# Substitutions in a minibinder against a carboxymuconolactone decarboxylase-like protein

The surface that this 68-residue minibinder covers is largely helical. It belongs to a bacterial carboxymuconolactone decarboxylase-like domain-containing protein, and comprises a nonpolar stretch of helix, a basic patch, a cluster of aromatic and methionine side chains, and the loop at the end of the chain.

Target sequence: MRMNYQAAAPDVMTAMIGLETYLARQSRREDGVDKPLMELVKIRVSQINGCAYCLDMHTKDARALGETEQRIYALSAWRETPFFTDRERAALTWAEANTLLPQGVSQQLFEEVREYFSEAQLANLTLAIATINAWNRFGVSFAPVPGSYQPG

Starting binder sequence: LKHIKFDEKILKREKFSMHALAMYMLDPVIDYVEEQFKKNGLDVDDDEAVDAEVVRVLLEYIDEVESQ

The predicted pose of the binder on its target:
């Protein structure tokens, strides 16, 4: 671990937990973005950003929710597989575009994704993507040691 | 926190980071807070109030674990 940011600035956790609480509660709504989909997106974003701590956590969380090993193993190459639904593929494309922002987010991509997500769902999905990107910055910048996390 | 059902043996392992502990406890704390709102006749659809209470309870729990 390079620096214990949680000890140095503990109010960072308050802010991040606020975002996670909102996302978790909206995922419980019938019209919300569900937790399995959010975990899939969190893994993919963490692969792109190279966050080992977040990959360890969210692959374990996904498995606890019933995600298969094979879908996780293939996720970094999801476009080349038949393992993901059209809705999952839309979420993954949106996640990649919103993670690799200098490449832009096109109107065409927005229109395609809107076929699978209501305006509220897309806003919440975008928040989930932003939130995991923020966690990834802490995980890459301050290098917490992965492995100890265990989901209930 | 003793009234929130979870496996206390997991919490006695080597120190979790605050991030890991928060994610582990998030769902149990949400369940607890929503139940308390219902029992006390408070509006569980008041997202601002419920979310604030979840954050408060979760942070209180993390502080308790870290002080041990």
């Amino acid at each position: 671990m390079r620096m214990n940011y949680q000890a140095a600035a503990p109010d960072v956790m308050t802010a991040m937990i606020g975002l996670e609480t909102y996302l978790a509660r909206q995922s419980r709504r019938e019209d919300g973005v569900d937790k399995p989909l959010m975990e899939l997106v969190k893994i993919r974003v963490s692969q792109i950003n190279g966050c080992a701590y977040c990959l360890d956590m969210h692959t374990k969380d996904a498995r606890a929710l019933g995600e298969t090993e094979q879908r996780i193993y293939a996720l970094s190459a999801w476009r080349e597989t038949p393992f993901f639904t059209d809705r999952e593929r839309a979420a993954l494309t949106w996640a990649e575009a919103n993670t690799l922002l200098p490449q832009g987010v096109s109107q065409q991509l927005f229109e395609e994704v809107r076929e699978y997500f209501s305006e509220a769902q897309l806003a919440n999905l975008t928040l989930a993507i932003a939130t995991i990107n923020a966690w990834n910055r802490f995980g890459v910048s301050f290098a917490p040691v992965p492995g100890s996390y265990q989901p209930g | 926190l003793k009234h929130i059902k979870f496996d206390e043996k997991i919490l006695k392992r080597e120190k979790f980071s605050m991030h890991a502990l928060a994610m582990y406890m998030l769902d149990p704390v949400i369940d607890y807070v929503e139940e308390q709102f219902k029992k006390n006749g408070l509006d569980v659809d008041d997202d601002e109030a419920v979310d604030a209470e979840v954050v408060r309870v979760l942070l209180e729990y993390i502080d308790e674990v870290e002080s041990q």

The binder's second helix runs from target Y53, M57 and W135 to target R25, R28 and K35, while its third helix lies along target T14, I17, T21 and R25. Each variant is compared with the baseline, the best design up to that point. All structures and binding effects here come from computation, not measurement.

## I30K

With I30K installed, the design is predicted to be a far inferior binder. In the binder's second helix, I30 rests against target R25 and R28, whereas the lysine variant yields no reliable model of the complex. A positive charge beside these arginines is plausibly repelled. I30 stays.

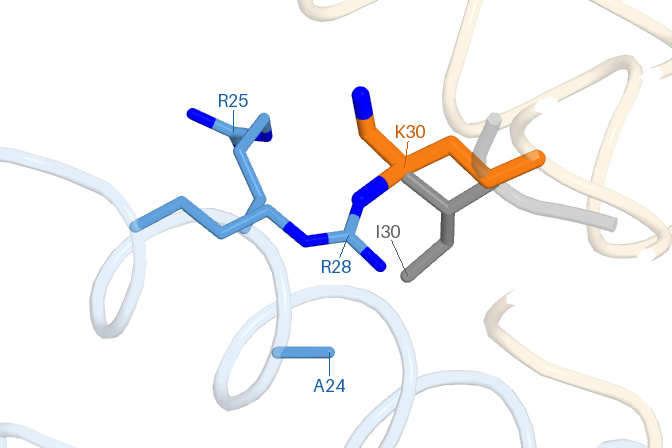
Binder I30K with target A24, R25 and R28, showing the old side chain in gray, the new one in orange and target residues in blue. In every panel, a dashed line is a polar contact in that particular model; the text follows the consensus of the predictions, so the two can differ.

## D47N

With D47N, the binder likely ranks alongside the baseline. In the third helix, the salt bridge from binder D47 to target R25 becomes a hydrogen bond, and binder L59 loses contact with target I17. A neutral polar partner appears adequate here, but offers no advantage, so D47 remains.

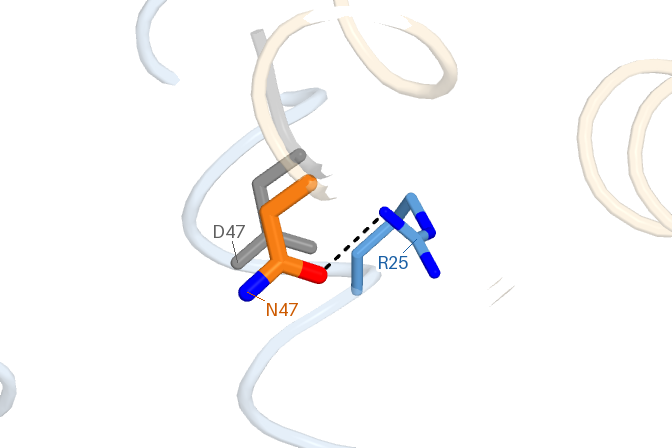
Binder D47N beside target R25.

## I30L

In silico, the I30L variant's affinity declines sharply relative to the baseline. Leucine still meets target R25 and R28 and also reaches target A24, while binder D47 gains packing against target R25. However, binder E34 loses its salt bridge to that arginine, binder V44 loses its backbone hydrogen bond to it, and binder V55 parts from target I17. Moving the side chain's branch point seems to disturb the surrounding network, and isoleucine is retained.

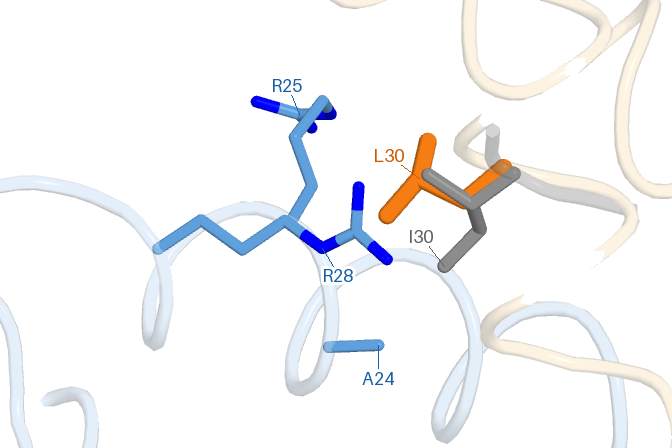
Binder I30L with target A24, R25 and R28.

## H19Q

The H19Q complex is predicted to hold about as tightly as the baseline. Early in the second helix, glutamine fits against target Y53, M57 and W135 as histidine does, although a backbone hydrogen bond to target Q6 disappears. The preserved packing may be what matters most. H19 is kept.

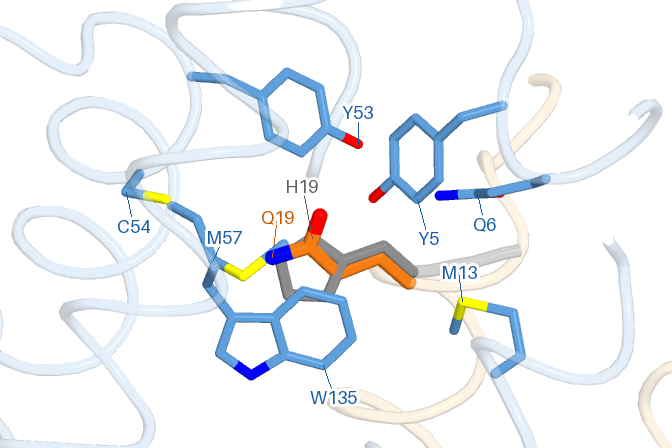
Binder H19Q among target Y5, Q6, M13, Y53, C54, M57 and W135.

## D51N

The computed result for D51N is tighter binding. This third-helix position keeps its contact with target T21 and exchanges a salt bridge to target R25 for a hydrogen bond. That exchange alone does not explain the gain. Binder E34 and D47 already pair with the same arginine, so removing a charge may ease repulsion among crowded carboxylates. D51N joins the baseline.

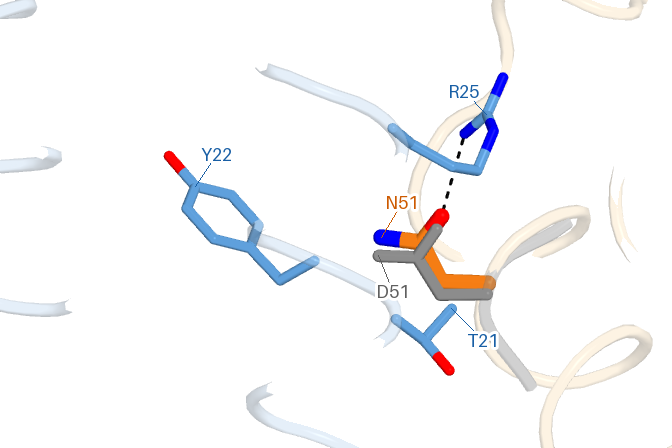
Binder D51N with target T21, Y22 and R25.

## I62F

With I62F in place, the design is expected to be an inferior binder. In the third helix, binder I62 only grazes target I17. Phenylalanine makes fuller contact, but binder L59 loses its own hold on that residue, suggesting that the ring displaces a useful neighbor. I62 stays.

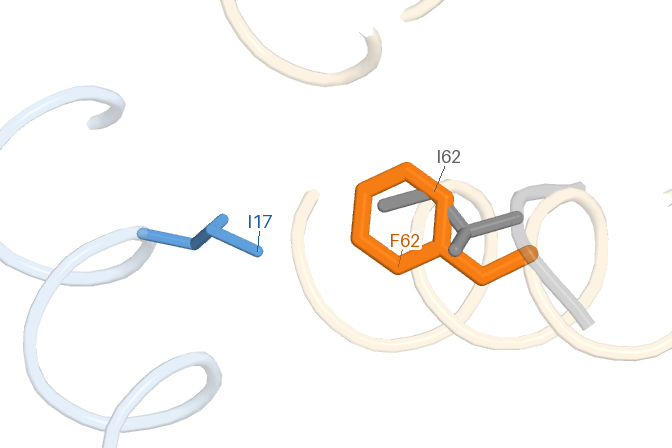
Binder I62F beside target I17.

## A20L

With A20L, the binder likely ranks below the baseline. Binder A20, in the second helix, sits against target Y149, and leucine extends the contact to target Y53. Binder H19 gains a backbone hydrogen bond to target Q6, but binder F16 separates from target Y149. The space may be too confined to take leucine without rearrangement, and alanine remains.

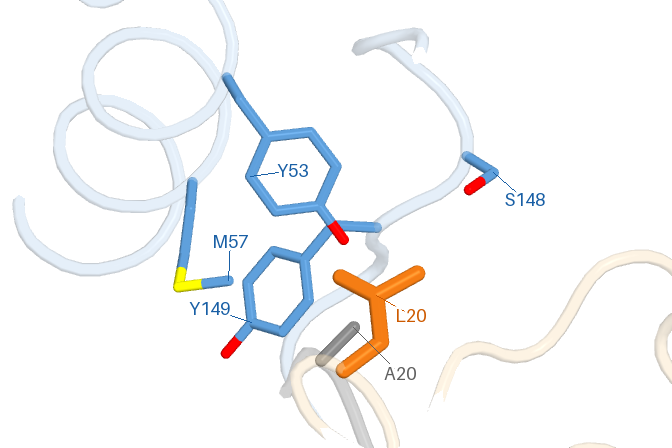
Binder A20L with target Y53, M57, S148 and Y149.

## F16I

The F16I variant's modelled affinity is on par with the baseline. In the loop before the second helix, binder F16 leans on target Y149, while isoleucine finds no lasting partner. The aromatic contact thus seems to bring little net benefit. The substitution is not carried forward.

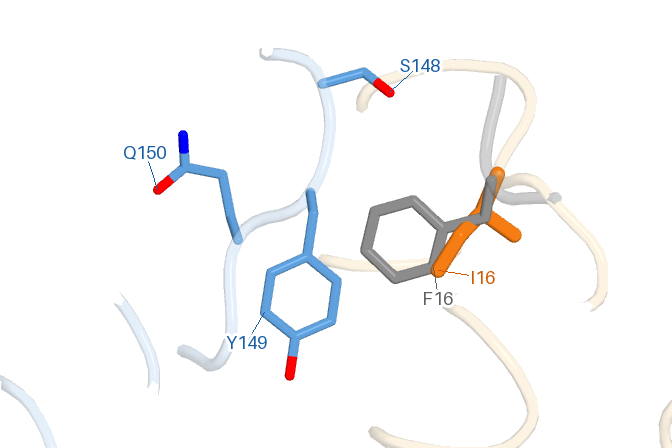
Binder F16I with target S148, Y149 and Q150.

## A20Y

The A20Y complex is predicted to hold less tightly than the baseline. Tyrosine keeps alanine's contact with target Y149, adds target S148 and hydrogen-bonds to the backbone of target Q150. As with leucine, binder F16 loses target Y149, but F16I sheds that contact without penalty. Crowding is therefore the likelier explanation for both larger residues, and A20 is kept.

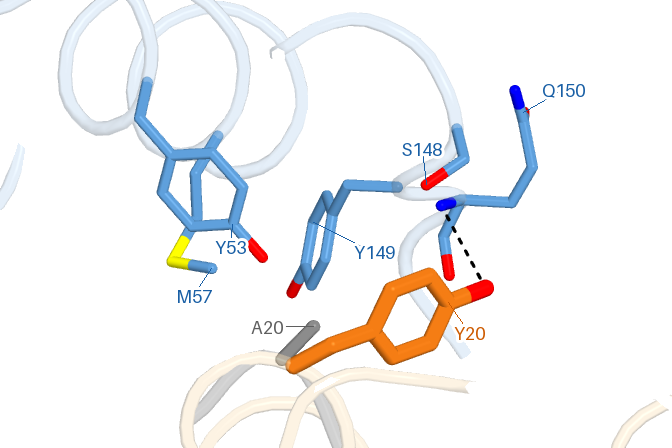
Binder A20Y with target Y53, M57, S148, Y149 and Q150.

## S17D

For S17D, the computation gives tighter binding. Serine in this binder loop hydrogen-bonds to target Y53. Aspartate bonds to both target Q6 and Y53 and packs against each, probably because its branched carboxylate can accept hydrogen bonds from the amide and the phenol together. S17D is carried forward with D51N.

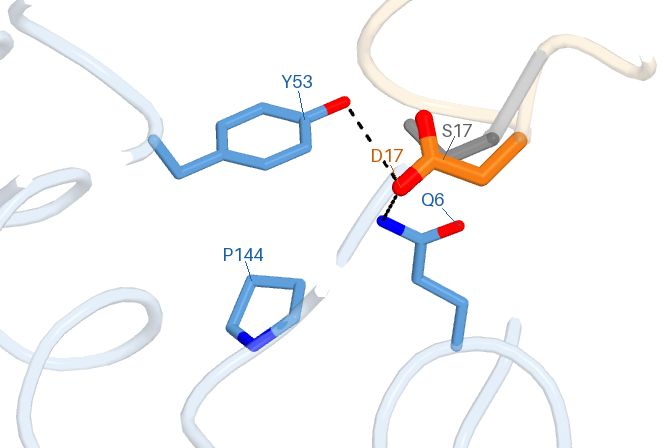
Binder S17D with target Q6, Y53 and P144.

## L26Y

With L26Y installed, the design is predicted to be a much poorer binder. Binder L26, in the second helix, nestles against target E20, T21 and A24. Tyrosine gives up target A24 and hydrogen-bonds to the backbone of target I17.

The changes spread: binder F16 loses target Y149 and Q150, and binder D17 loses packing against target Y53, while binder R13 and M23 gain target Q150 and Y149, respectively. The long ring may shift the binder's seating on the target helix. L26 stays.

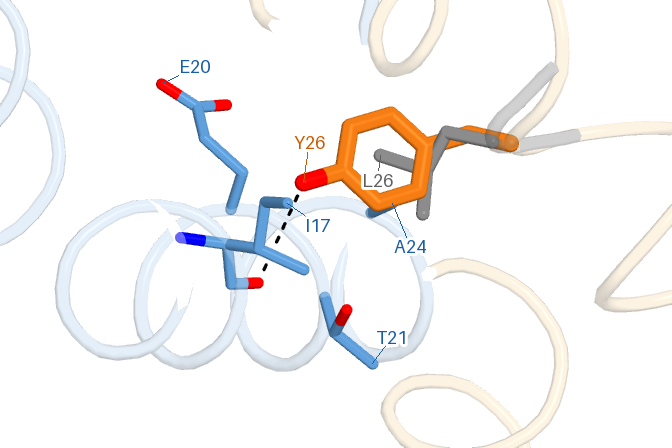
Binder L26Y with target I17, E20, T21 and A24.

## F16G

With F16G, the binder likely ranks above the baseline. In the baseline, binder F16 lies against target S148, Y149 and Q150, whereas glycine only brushes target Q6. The binder's first helix gains contacts, I10 with target Q150 and R13 with target S148 and Q150, although binder D17 loses packing against target Q6.

Removing the side chain, or freeing the loop's backbone, may let that helix approach the target. Isoleucine, neutral on an earlier baseline, would offer neither the same room nor the same flexibility. F16G joins the baseline.

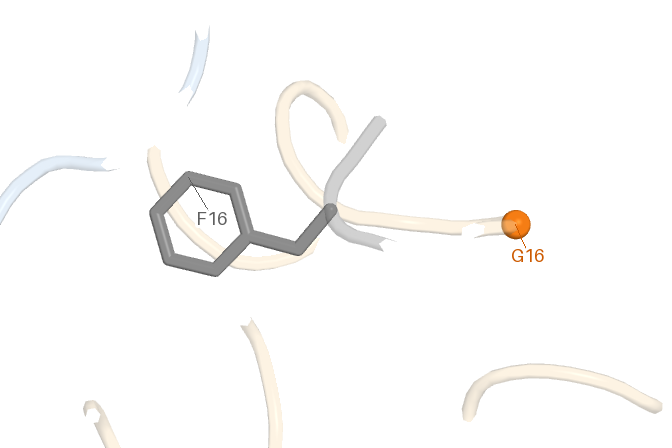
Binder F16G, with the old binder laid onto the new pose and no target residue near enough to be drawn.

## M18K

In silico, the M18K variant's affinity roughly matches the baseline. At the start of the second helix, lysine preserves the backbone hydrogen bond to target Q6 and the contact with target M13. Packing against target Q6 is lost, as is that of binder A20 against target Y149. Lysine's aliphatic stem apparently stands in for much of methionine, but M18 remains.

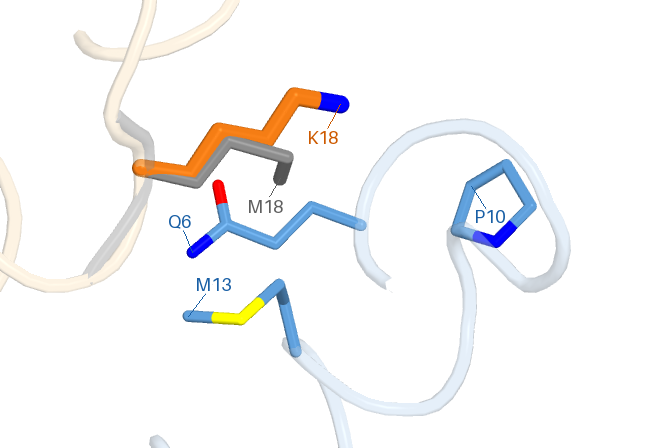
Binder M18K with target Q6, P10 and M13.

## E14N

The E14N complex is expected to be about as tight as the baseline. Binder E14, in the first helix, rests on target Y149 and hydrogen-bonds to the backbone of target Q150. Asparagine bonds to the backbone of target Y149 instead, and binder R13 trades its packing for a hydrogen bond to target Q150. The target loop seems to accept either arrangement, and E14 is kept.

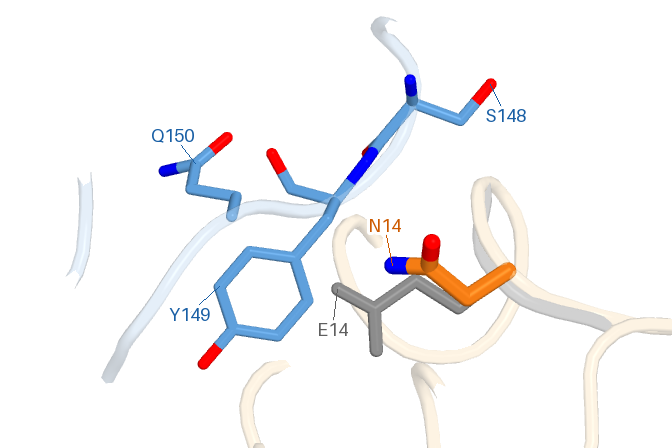
Binder E14N with target S148, Y149 and Q150.

## V55H

Weaker binding is computed for V55H. In the third helix, binder V55 covers target I17 and T21. Histidine leaves target T21, lies against target T14, I17 and G18, and hydrogen-bonds to the target backbone at T14 and G18.

Binder I30, D47 and N51 gain contacts around the basic patch, while binder E14, D17 and M18 lose packing at the other end. The larger, more polar ring may tilt the binder. V55 stays.

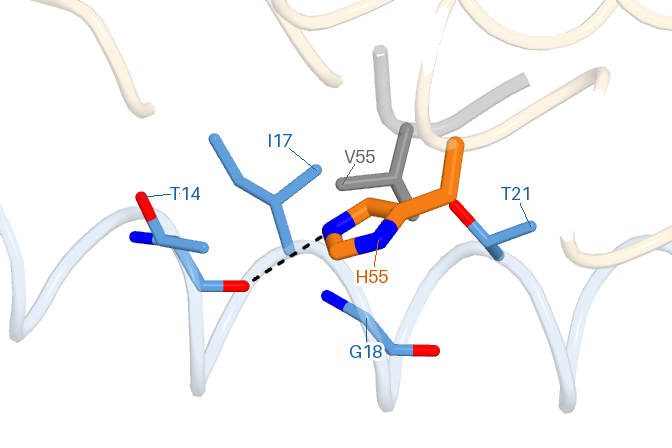
Binder V55H with target T14, I17, G18 and T21.

## E14S

With E14S installed, the design is predicted to be an equivalent binder. Serine forgoes glutamate's contacts with target Y149 and Q150 and only skims target S148. Together with E14N, this suggests that the side chain contributes little overall. The baseline is unchanged.

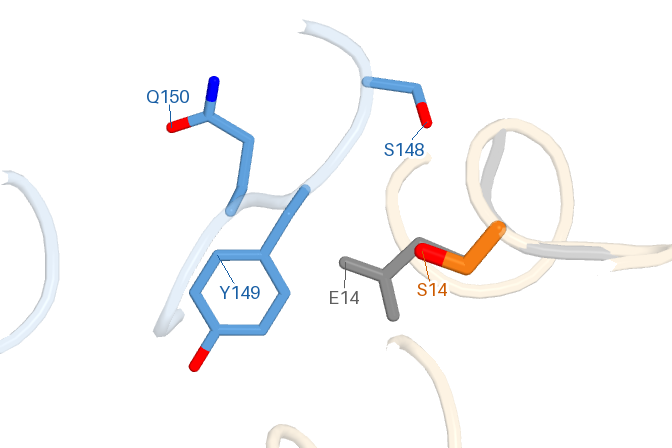
Binder E14S with target S148, Y149 and Q150.

## R13L

With R13L, the binder likely ranks below the baseline. This first-helix position moves from target S148 and Q150 to target Y149. Binder I10 and E14 lose their contacts with the target loop, while binder K9 gains target Q150 and a hydrogen bond to the backbone of target P151. Arginine's long side chain may help keep the helix in a more favorable register, and it is retained.

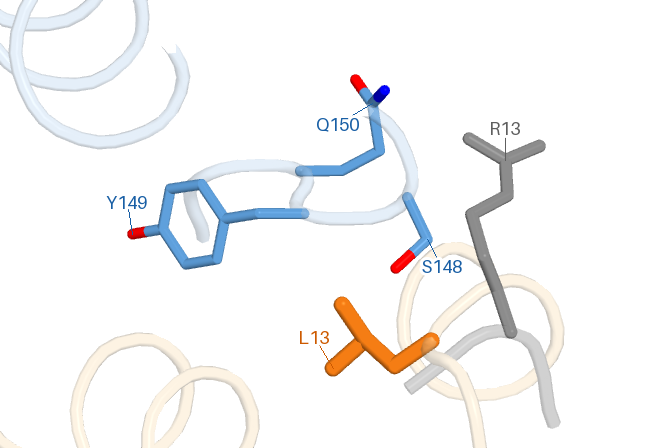
Binder R13L with target S148, Y149 and Q150.

## The design with F16G, S17D and D51N

The best design overall carries F16G, S17D and D51N. It is predicted to bind far better than the starting design, and its interface is modelled with confidence.

Final binder sequence: LKHIKFDEKILKREKGDMHALAMYMLDPVIDYVEEQFKKNGLDVDDDEAVNAEVVRVLLEYIDEVESQ

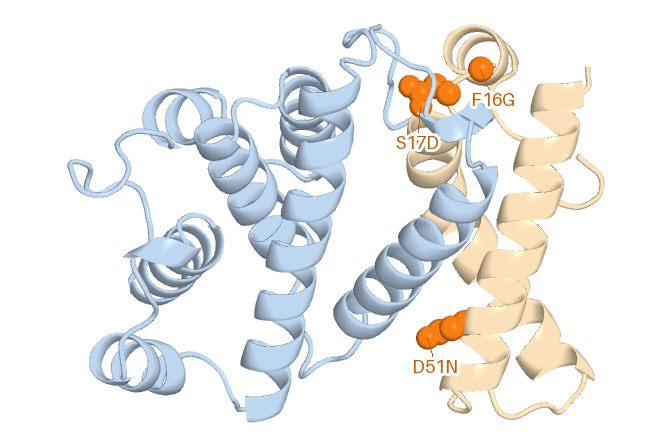
The whole final complex, with the target in pale blue, the binder in pale orange and the side chains that differ from the start as orange spheres.

## What this target wants from a binder

The predictions favor closely fitted aliphatic side chains along the target helix from I17 to R28: leucine at binder position 26, isoleucine at 30 and valine at 55. Positions 26 and 30 show the largest penalties, and even an isomer is poorly tolerated at 30. Alanine is favored at binder position 20, facing target Y149.

Around target R25, the models prefer neutral asparagine at binder position 51 and accept either aspartate or asparagine at 47. Binder D27, D31 and E34 form salt bridges with the basic patch, though no variant tests them. At the other end, the predictions favor aspartate at binder position 17 to link target Q6 and Y53, glycine at 16, and arginine at 13 against the target's terminal loop. Binder positions 14, 18 and 19 tolerate the polar replacements tried.

The predictions argue against a positive charge at binder position 30 and against added bulk at 20, 26, 55 or 62. Each of those bulkier residues makes new contacts yet lowers predicted binding, so a substitution on this surface is best judged by its effect on the whole interface.